The target is a DUF4318 domain-containing protein from Megamonas funiformis, and the sequence shown may be a single domain of it.

Target sequence: MFNLLKKVIYIPLKDNPNPNFIEIQDLINQYCKEYNYTLRFIDNKEIEIDGKKYVYSKDFESGSRGNYAIKCIEK

The binder is an antibody Fv, with each chain numbered sequentially.

Starting sequences: VH: DVQLQESGPSLVKPSQTLSLTCSVTGDSITRYLWSWIRKFPGNRLEYMGYVNFDGSTSYNPSLKSRISITRDTSKNQYYLDLNSVTTEDTATYYCANQIKGYWGQGTLVTVSA VL: DIVLTQSPATLSVTPGNSVSLSCRASQSISTYLHWYQQKSHESPRLLIKFAKRSLSGIPSRFSGSGSGTDFTLSINSVETEDFGMYFCQQTYTDHMTFGGGTKLEIK

This is the structural model for those sequences.
Amino acid sequence: MFNLLKKVIYIPLKDNPNPNFIEIQDLINQYCKEYNYTLRFIDNKEIEIDGKKYVYSKDFESGSRGNYAIKCIEK
Amino acid sequence: DVQLQESGPSLVKPSQTLSLTCSVTGDSITRYLWSWIRKFPGNRLEYMGYVNFDGSTSYNPSLKSRISITRDTSKNQYYLDLNSVTTEDTATYYCANQIKGYWGQGTLVTVSA
Amino acid sequence: DIVLTQSPATLSVTPGNSVSLSCRASQSISTYLHWYQQKSHESPRLLIKFAKRSLSGIPSRFSGSGSGTDFTLSINSVETEDFGMYFCQQTYTDHMTFGGGTKLEIK
Repeated sequence: MFNLLKKVIYIPLKDNPNPNFIEIQDLINQYCKEYNYTLRFIDNKEIEIDGKKYVYSKDFESGSRGNYAIKCIEK
Repeated sequence: DVQLQESGPSLVKPSQTLSLTCSVTGDSITRYLWSWIRKFPGNRLEYMGYVNFDGSTSYNPSLKSRISITRDTSKNQYYLDLNSVTTEDTATYYCANQIKGYWGQGTLVTVSA
Repeated sequence: DIVLTQSPATLSVTPGNSVSLSCRASQSISTYLHWYQQKSHESPRLLIKFAKRSLSGIPSRFSGSGSGTDFTLSINSVETEDFGMYFCQQTYTDHMTFGGGTKLEIK
């Protein structure tokens, strides 16, 4: 049996809708420290949060927030 | 509680390689971008380069022919090698993660015959 | 290289007065400008990151503003502990250059 549902994490942007790599790195680190998650950057597209691997990108988060975020999708 | 500590020789002769170690405790060097920065006499700061969380590097173009930044993730250390030094390389050398505000205390390296 | 020009080079102030320190970039760097304080015999201390985001534990009298090419560090009601060097740094590019610094000294 396999799990077809993948966990998605949205990390909100601050006052810059187009962060460069350095600001993205800072935002992900801040999120993980706030929630006490372990974090390891694998490369510019993959990270490990709390022992699980995610593909991350900037994306638009739909719904009431209506803002761009860093979208992390479990591999 | 993150701490950075530079170590290495305080005196290097011209034409030799300046080699420094940054020891990081309290956080992993695989989480951040880690830099070397130097302060010349007269309070001028110069960015030297970084090693990124994935081991990739970027260097100040004026130093690119002489500089190497490497790391050992098992020791949680990263290193500076600056080849072919001259007296103009006399400075206080800092290791840092400047985005998070983590800096070592600095080590003065004098290049003298 | 992106050149950061800090002005004035030296700023003399009586404690209790407010001051502004300028950092001007040779090209737009968006909001990727950070402010440091360095006192004698100490390592630099990050005060403001990304133009206006204060670090935890930084006194509220420090604030940053600006974007693009013109940036300001404001110190409301300078205290005697605030005297020292102030540097700006950009991280818009991988060659993360510093400004020449402003010395804040007692008048």

The site spans a helix running from Phe21 to Lys33, the loop before it, and a neighboring strand that includes Leu39 to Asp43. Below, binder residues are labeled heavy-chain or light-chain, and unlabeled residues belong to the target. All complexes are modeled, so structures and binding outcomes alike are predictions rather than measurements. Each mutant is built on the baseline, the best design up to that point. The starting Fv, which has no reliable docking position, is the first baseline.

The first mutant combines heavy-chain R31N with light-chain M96F and is computed to be strongly favorable. The Fv now settles on the target. In CDR-H1, heavy-chain Asn31 hydrogen-bonds to the backbone of Leu39 and Phe41 and rests against Arg40. In CDR-L3, light-chain Phe96 lies against Ile22. A short amide suits exposed strand backbone, and an aromatic ring suits a nonpolar helix residue, although their contributions cannot be separated here. Both mutations enter the baseline.

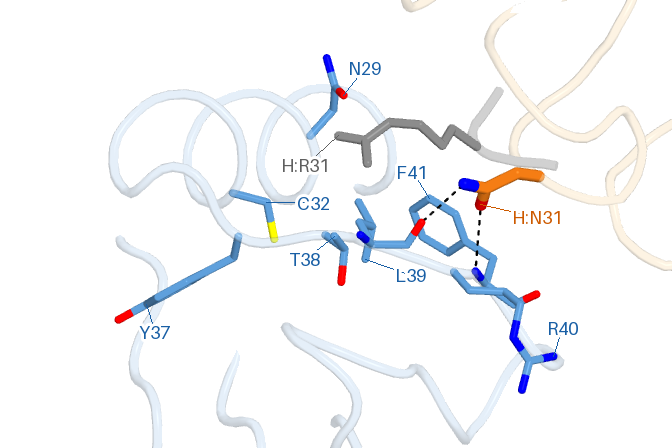
Heavy-chain R31N beside Leu39, Arg40 and Phe41, with the old side chain gray, the new one orange and target residues blue. Here and below, any dashes link polar atoms that lie close in one sampled model; the description keeps to bonds found in a majority of the models.

Light-chain F50N is computed to be unfavorable. The CDR-L2 phenylalanine covers Ile22, Glu23 and Asp26, whereas asparagine offers only hydrogen bonding to Asp26. Light-chain Tyr32 also loses its hold on Asn20. Polar contacts form elsewhere, but apparently do not make up for the ring's broad coverage of the helix. The baseline stays.

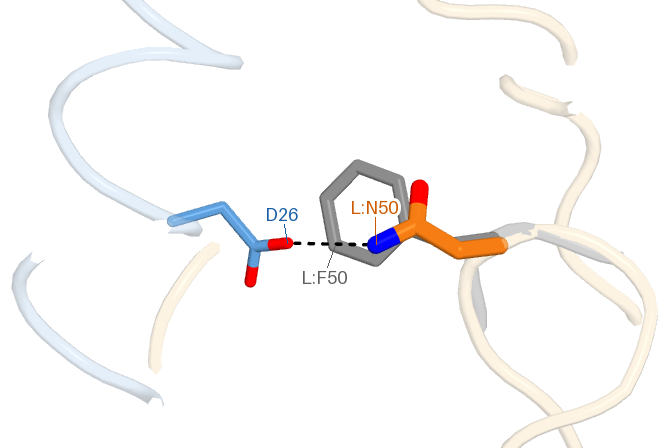
Light-chain F50N near Asp26, with the old binder laid onto the new pose.

Pairing heavy-chain T30F with heavy-chain Y50L also gives an unfavorable prediction. Heavy-chain Thr30 only grazes Phe41, and its replacement lies against Arg40. In CDR-H2, however, leucine fails to keep the tyrosine's contact with Phe21, and heavy-chain Asn52 loses its hydrogen bond to Gln25. These losses may outweigh the added contact, and the pair is dropped.

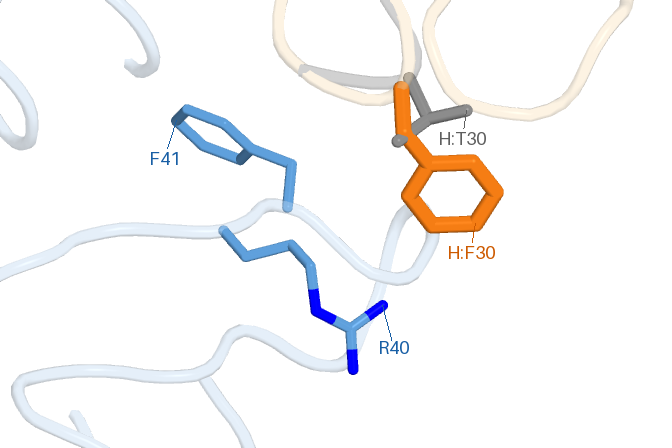
Heavy-chain T30F beside Arg40 and Phe41.

Heavy-chain Y32S with heavy-chain F53V is computed to be strongly unfavorable, and no dependable pose remains. In the baseline, heavy-chain Tyr32 sits against Asn29, Leu39 and Phe41 and hydrogen-bonds to Asn29, while heavy-chain Phe53 covers Gln25, Phe41, Ile42 and Asp43. Both rings thus bridge helix and strand, which the smaller side chains probably cannot do.

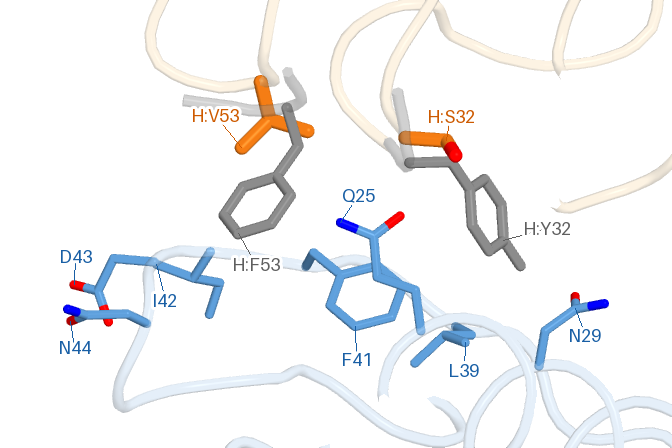
Heavy-chain Y32S and F53V near Gln25, Asn29 and Phe41, with the mutant laid onto the baseline pose.

The next mutant repeats heavy-chain Y32S, now with heavy-chain F53M, and the computed effect is again strongly unfavorable. Methionine is longer and more flexible than valine, yet the Fv still finds no settled position. Since both mutants share the serine, neither shows which ring matters more, and neither is kept.

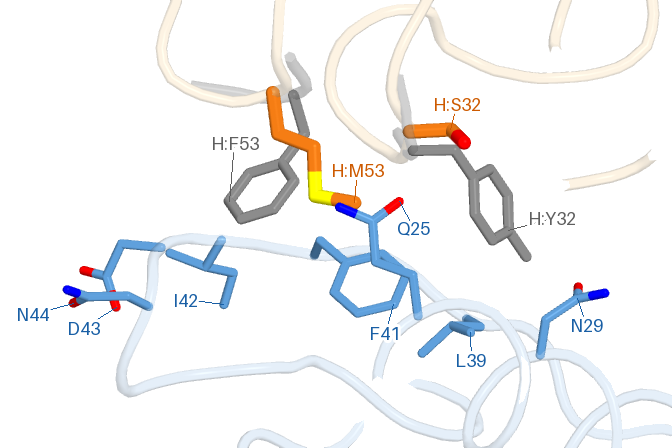
Heavy-chain Y32S and F53M near Gln25, Asn29 and Phe41, with the mutant laid onto the baseline pose.

On its own, heavy-chain F53Y is computed to be neutral. Tyrosine keeps the phenylalanine's partners and adds a hydrogen bond to the Asp43 backbone, while heavy-chain Leu33 slips off Phe21. The hydroxyl is accommodated without evident benefit, so phenylalanine remains.

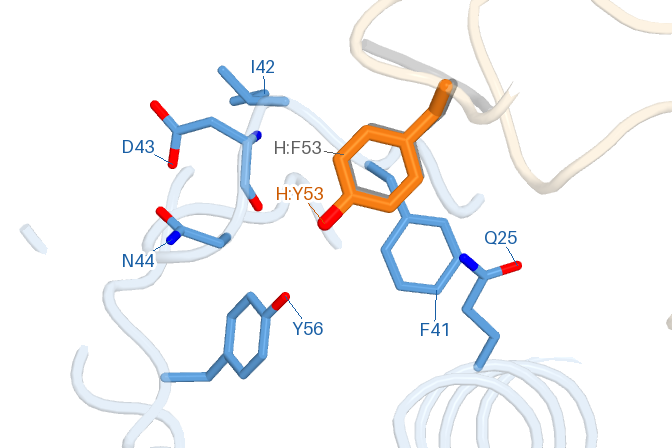
Heavy-chain F53Y among Gln25, Phe41, Ile42 and Asp43.

For heavy-chain L33S with heavy-chain Y50V, the prediction is strongly unfavorable. The original leucine contacts Phe21 and Ile22, and the tyrosine also leans on Phe21. With both shortened and one made polar, the model cannot place the Fv reliably. This hydrophobic start of the helix seems to need a nonpolar cover, and the baseline keeps both residues.

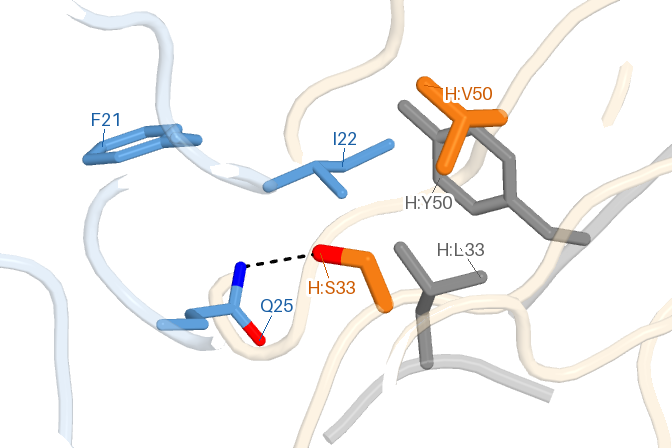
Heavy-chain L33S and Y50V near Phe21, Ile22 and Gln25.

Light-chain D94N makes essentially no computed difference. The CDR-L3 aspartate only brushes Phe21, and asparagine has no lasting partner, although light-chain Thr91 gains contact with Ile22. The charge at this peripheral position appears unimportant, and the mutation is not adopted.

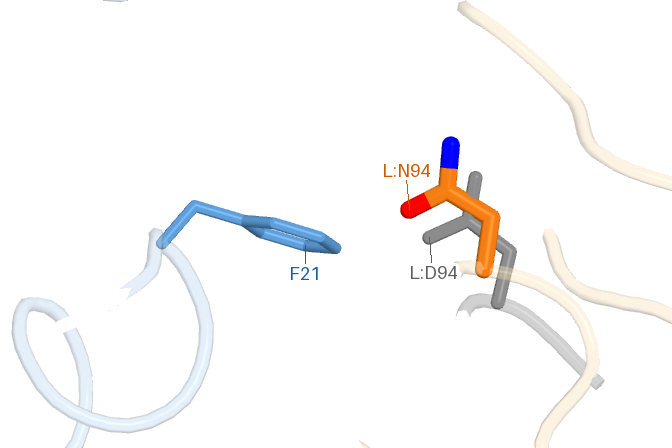
Light-chain D94N near Phe21.

Together, light-chain T31Y and light-chain F50Q are computed to be unfavorable. In CDR-L1, tyrosine reaches Lys14 and hydrogen-bonds to the Leu13 backbone, where threonine barely meets Asp15. Glutamine, like asparagine before it, trades the ring's helix coverage for hydrogen bonding to Asp26. Light-chain Tyr32 loses its bond to the Asn20 backbone, and light-chain Lys52 its salt bridge to Asp15. The pair is discarded, and the result again suggests that an amide is a poor substitute for this ring.

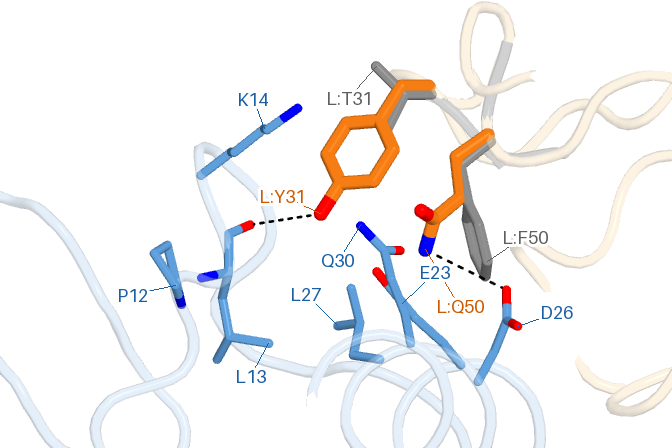
Light-chain T31Y and F50Q near Leu13, Lys14 and Asp26, with the old binder laid onto the new pose.

Heavy-chain Y32G with light-chain Y92N is likewise unfavorable in the model. Glycine has no side chain to put against Asn29, Leu39 and Phe41, and contacts from heavy-chain Tyr50 to Phe21 and heavy-chain Ile99 to Gln25 disappear. Light-chain Tyr92 only skims Asn20, and its replacement makes no stable contact, so the missing heavy-chain ring is the likelier cause. The baseline stands.

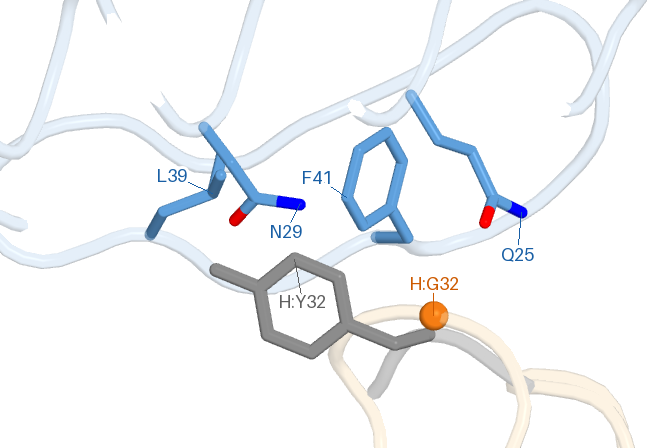
Heavy-chain Y32G near Gln25, Asn29, Leu39 and Phe41.

The combination of heavy-chain Y32H and heavy-chain L33N is computed to be strongly unfavorable. The pose shifts: histidine hydrogen-bonds to Asp26 instead of facing the strand, and the new asparagine touches Ile22 but not Phe21. Heavy-chain Asn31 leaves the strand backbone and bonds to Lys33. Making these neighbors more polar seems to draw CDR-H1 away from its hydrophobic partners, and neither change is kept.

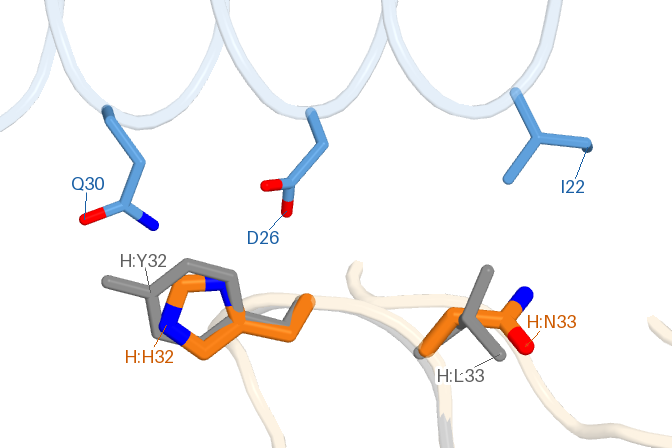
Heavy-chain Y32H and L33N near Ile22, Asp26 and Gln30, with the old binder laid onto the new pose.

An unfavorable prediction follows from heavy-chain N31T with heavy-chain F53P. Threonine rests on Arg40 and Phe41 but lacks the asparagine's bonds to the backbone. Proline retains Phe41 and Asp43 while giving up Gln25 and Ile42, and heavy-chain Leu33 and Tyr50 both lose Phe21. Either mutation could be responsible, and both are set aside.

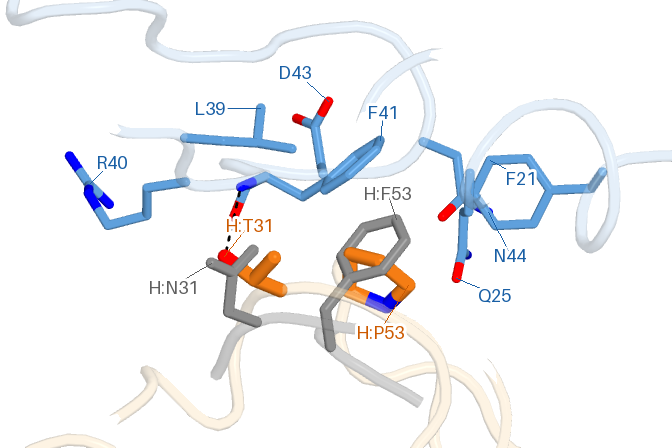
Heavy-chain N31T and F53P near Gln25, Arg40, Phe41 and Asp43.

Heavy-chain Y32F with heavy-chain K100Q is computed to be favorable. Phenylalanine preserves the packing against Asn29, Leu39 and Phe41 without the hydrogen bond to Asn29, so the hydroxyl appears dispensable. In CDR-H3, glutamine only grazes Asn29, as lysine did, and elsewhere light-chain Thr91 gains contact with Ile22. A less polar ring or the removal of a charge might help, but the contacts do not settle which. This mutant becomes the baseline.

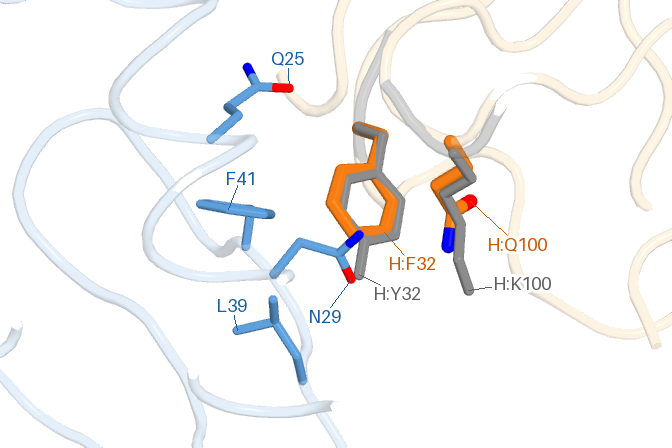
Heavy-chain Y32F and K100Q near Gln25, Asn29, Leu39 and Phe41.

Introducing heavy-chain F32L and light-chain Y92W is computed to be neutral. Leucine holds Asn29 and Phe41 and exchanges Leu39 for Gln25, while tryptophan stays as marginal to Asn20 as tyrosine was. Hydrogen bonds to Asn29 and Lys33 appear, and some contacts with Asn20, Ile22 and Gln25 fade. Nonpolar bulk may therefore matter more than aromaticity at heavy-chain position 32. The baseline is unchanged.

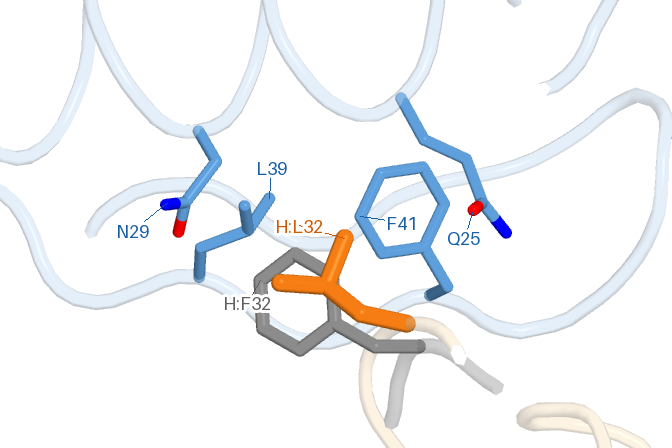
Heavy-chain F32L among Gln25, Asn29, Leu39 and Phe41.

Heavy-chain F53Y returns with light-chain R53I, and the computed outcome is about the same as the baseline. Tyrosine again keeps the ring's contacts and bonds to the Asp43 backbone. In CDR-L2, isoleucine still touches Lys14 but cannot form the arginine's salt bridges to Asp15 and Glu23. These charge pairs seem to contribute little, perhaps because water competes for them. Neither mutation is carried forward.

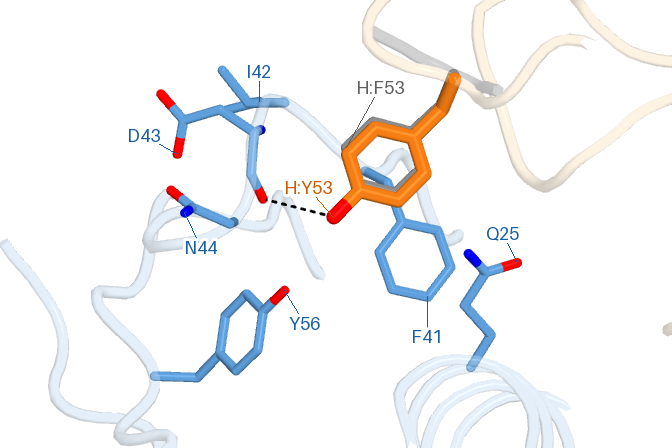
Heavy-chain F53Y beside Gln25, Phe41, Ile42 and Asp43.

The single mutation heavy-chain L33V is computed to be favorable. Leucine and valine both contact Phe21, so the contacts alone do not explain the gain. Valine remains nonpolar, unlike the serine and asparagine tried here, and its compact, branched shape may fit with less strain. It joins the baseline.

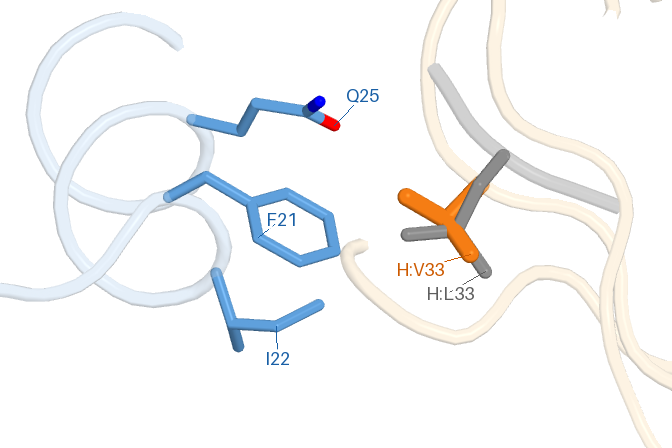
Heavy-chain L33V near Phe21, Ile22 and Gln25.

Light-chain K52S has a neutral predicted effect. The CDR-L2 lysine forms a salt bridge with Asp15, whereas serine makes no persistent contact. This is further evidence that charge pairing with the target loop adds little. Lysine is retained.

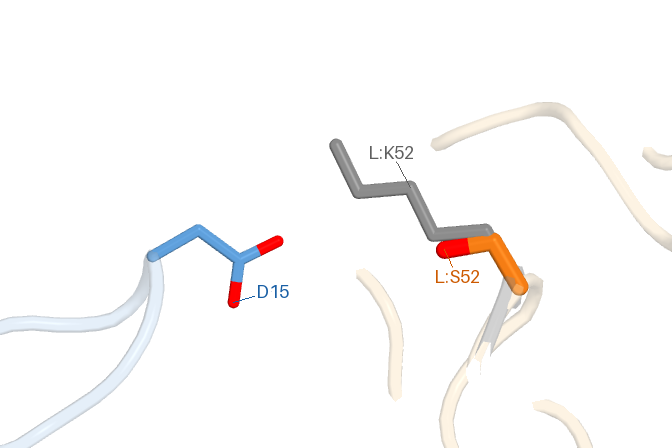
Light-chain K52S near Asp15.

Heavy-chain N31I is computed to be strongly unfavorable. Isoleucine lies against Arg40 and Phe41, but its side chain cannot hydrogen-bond to the backbone of Leu39 and Phe41. Heavy-chain Phe32 also loses Leu39, heavy-chain Tyr50 loses Phe21, and heavy-chain Phe53 loses Gln25. This mutation isolates the asparagine's role and suggests that its amide holds the surrounding loops in register. It stays in place.

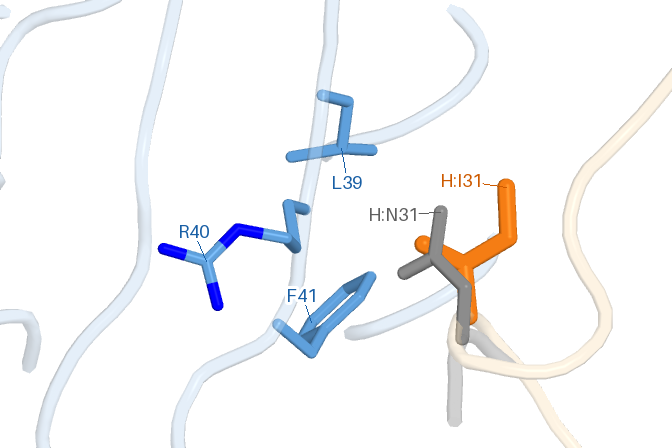
Heavy-chain N31I beside Leu39, Arg40 and Phe41.

The best design overall carries heavy-chain R31N, Y32F, L33V and K100Q with light-chain M96F. It is computed to be far more favorable than the start, although its interface is modeled with only moderate confidence.

Final sequences: VH: DVQLQESGPSLVKPSQTLSLTCSVTGDSITNFVWSWIRKFPGNRLEYMGYVNFDGSTSYNPSLKSRISITRDTSKNQYYLDLNSVTTEDTATYYCANQIQGYWGQGTLVTVSA VL: DIVLTQSPATLSVTPGNSVSLSCRASQSISTYLHWYQQKSHESPRLLIKFAKRSLSGIPSRFSGSGSGTDFTLSINSVETEDFGMYFCQQTYTDHFTFGGGTKLEIK

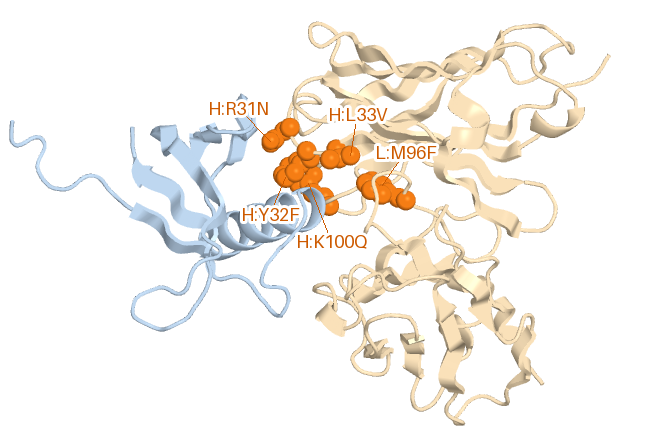
The final complex, with the target pale blue, the binder pale orange and side chains that differ from the start shown as orange spheres.

The predictions favor a binder that bonds to the target's strand backbone and covers the adjacent helix with nonpolar side chains. Asparagine is preferred at heavy-chain position 31, facing the backbone of Leu39 and Phe41. Around Phe41, the models favor a bulky hydrophobic residue at heavy-chain position 32, with phenylalanine or leucine serving, and an aromatic ring at heavy-chain position 53. Phe21 is best met by heavy-chain Val33 and Tyr50. Light-chain Phe50 covers Ile22, Glu23 and Asp26, and heavy-chain Ile99 and light-chain Phe96 also lie against Ile22, though neither was tested alone.

Salt bridges to Asp15 and the marginal contacts of light-chain positions 92 and 94 appear to matter little. The predictions argue against removing the amide at heavy-chain position 31, placing small or strongly polar side chains opposite Phe21 and Phe41, and trading broad ring packing for a hydrogen bond.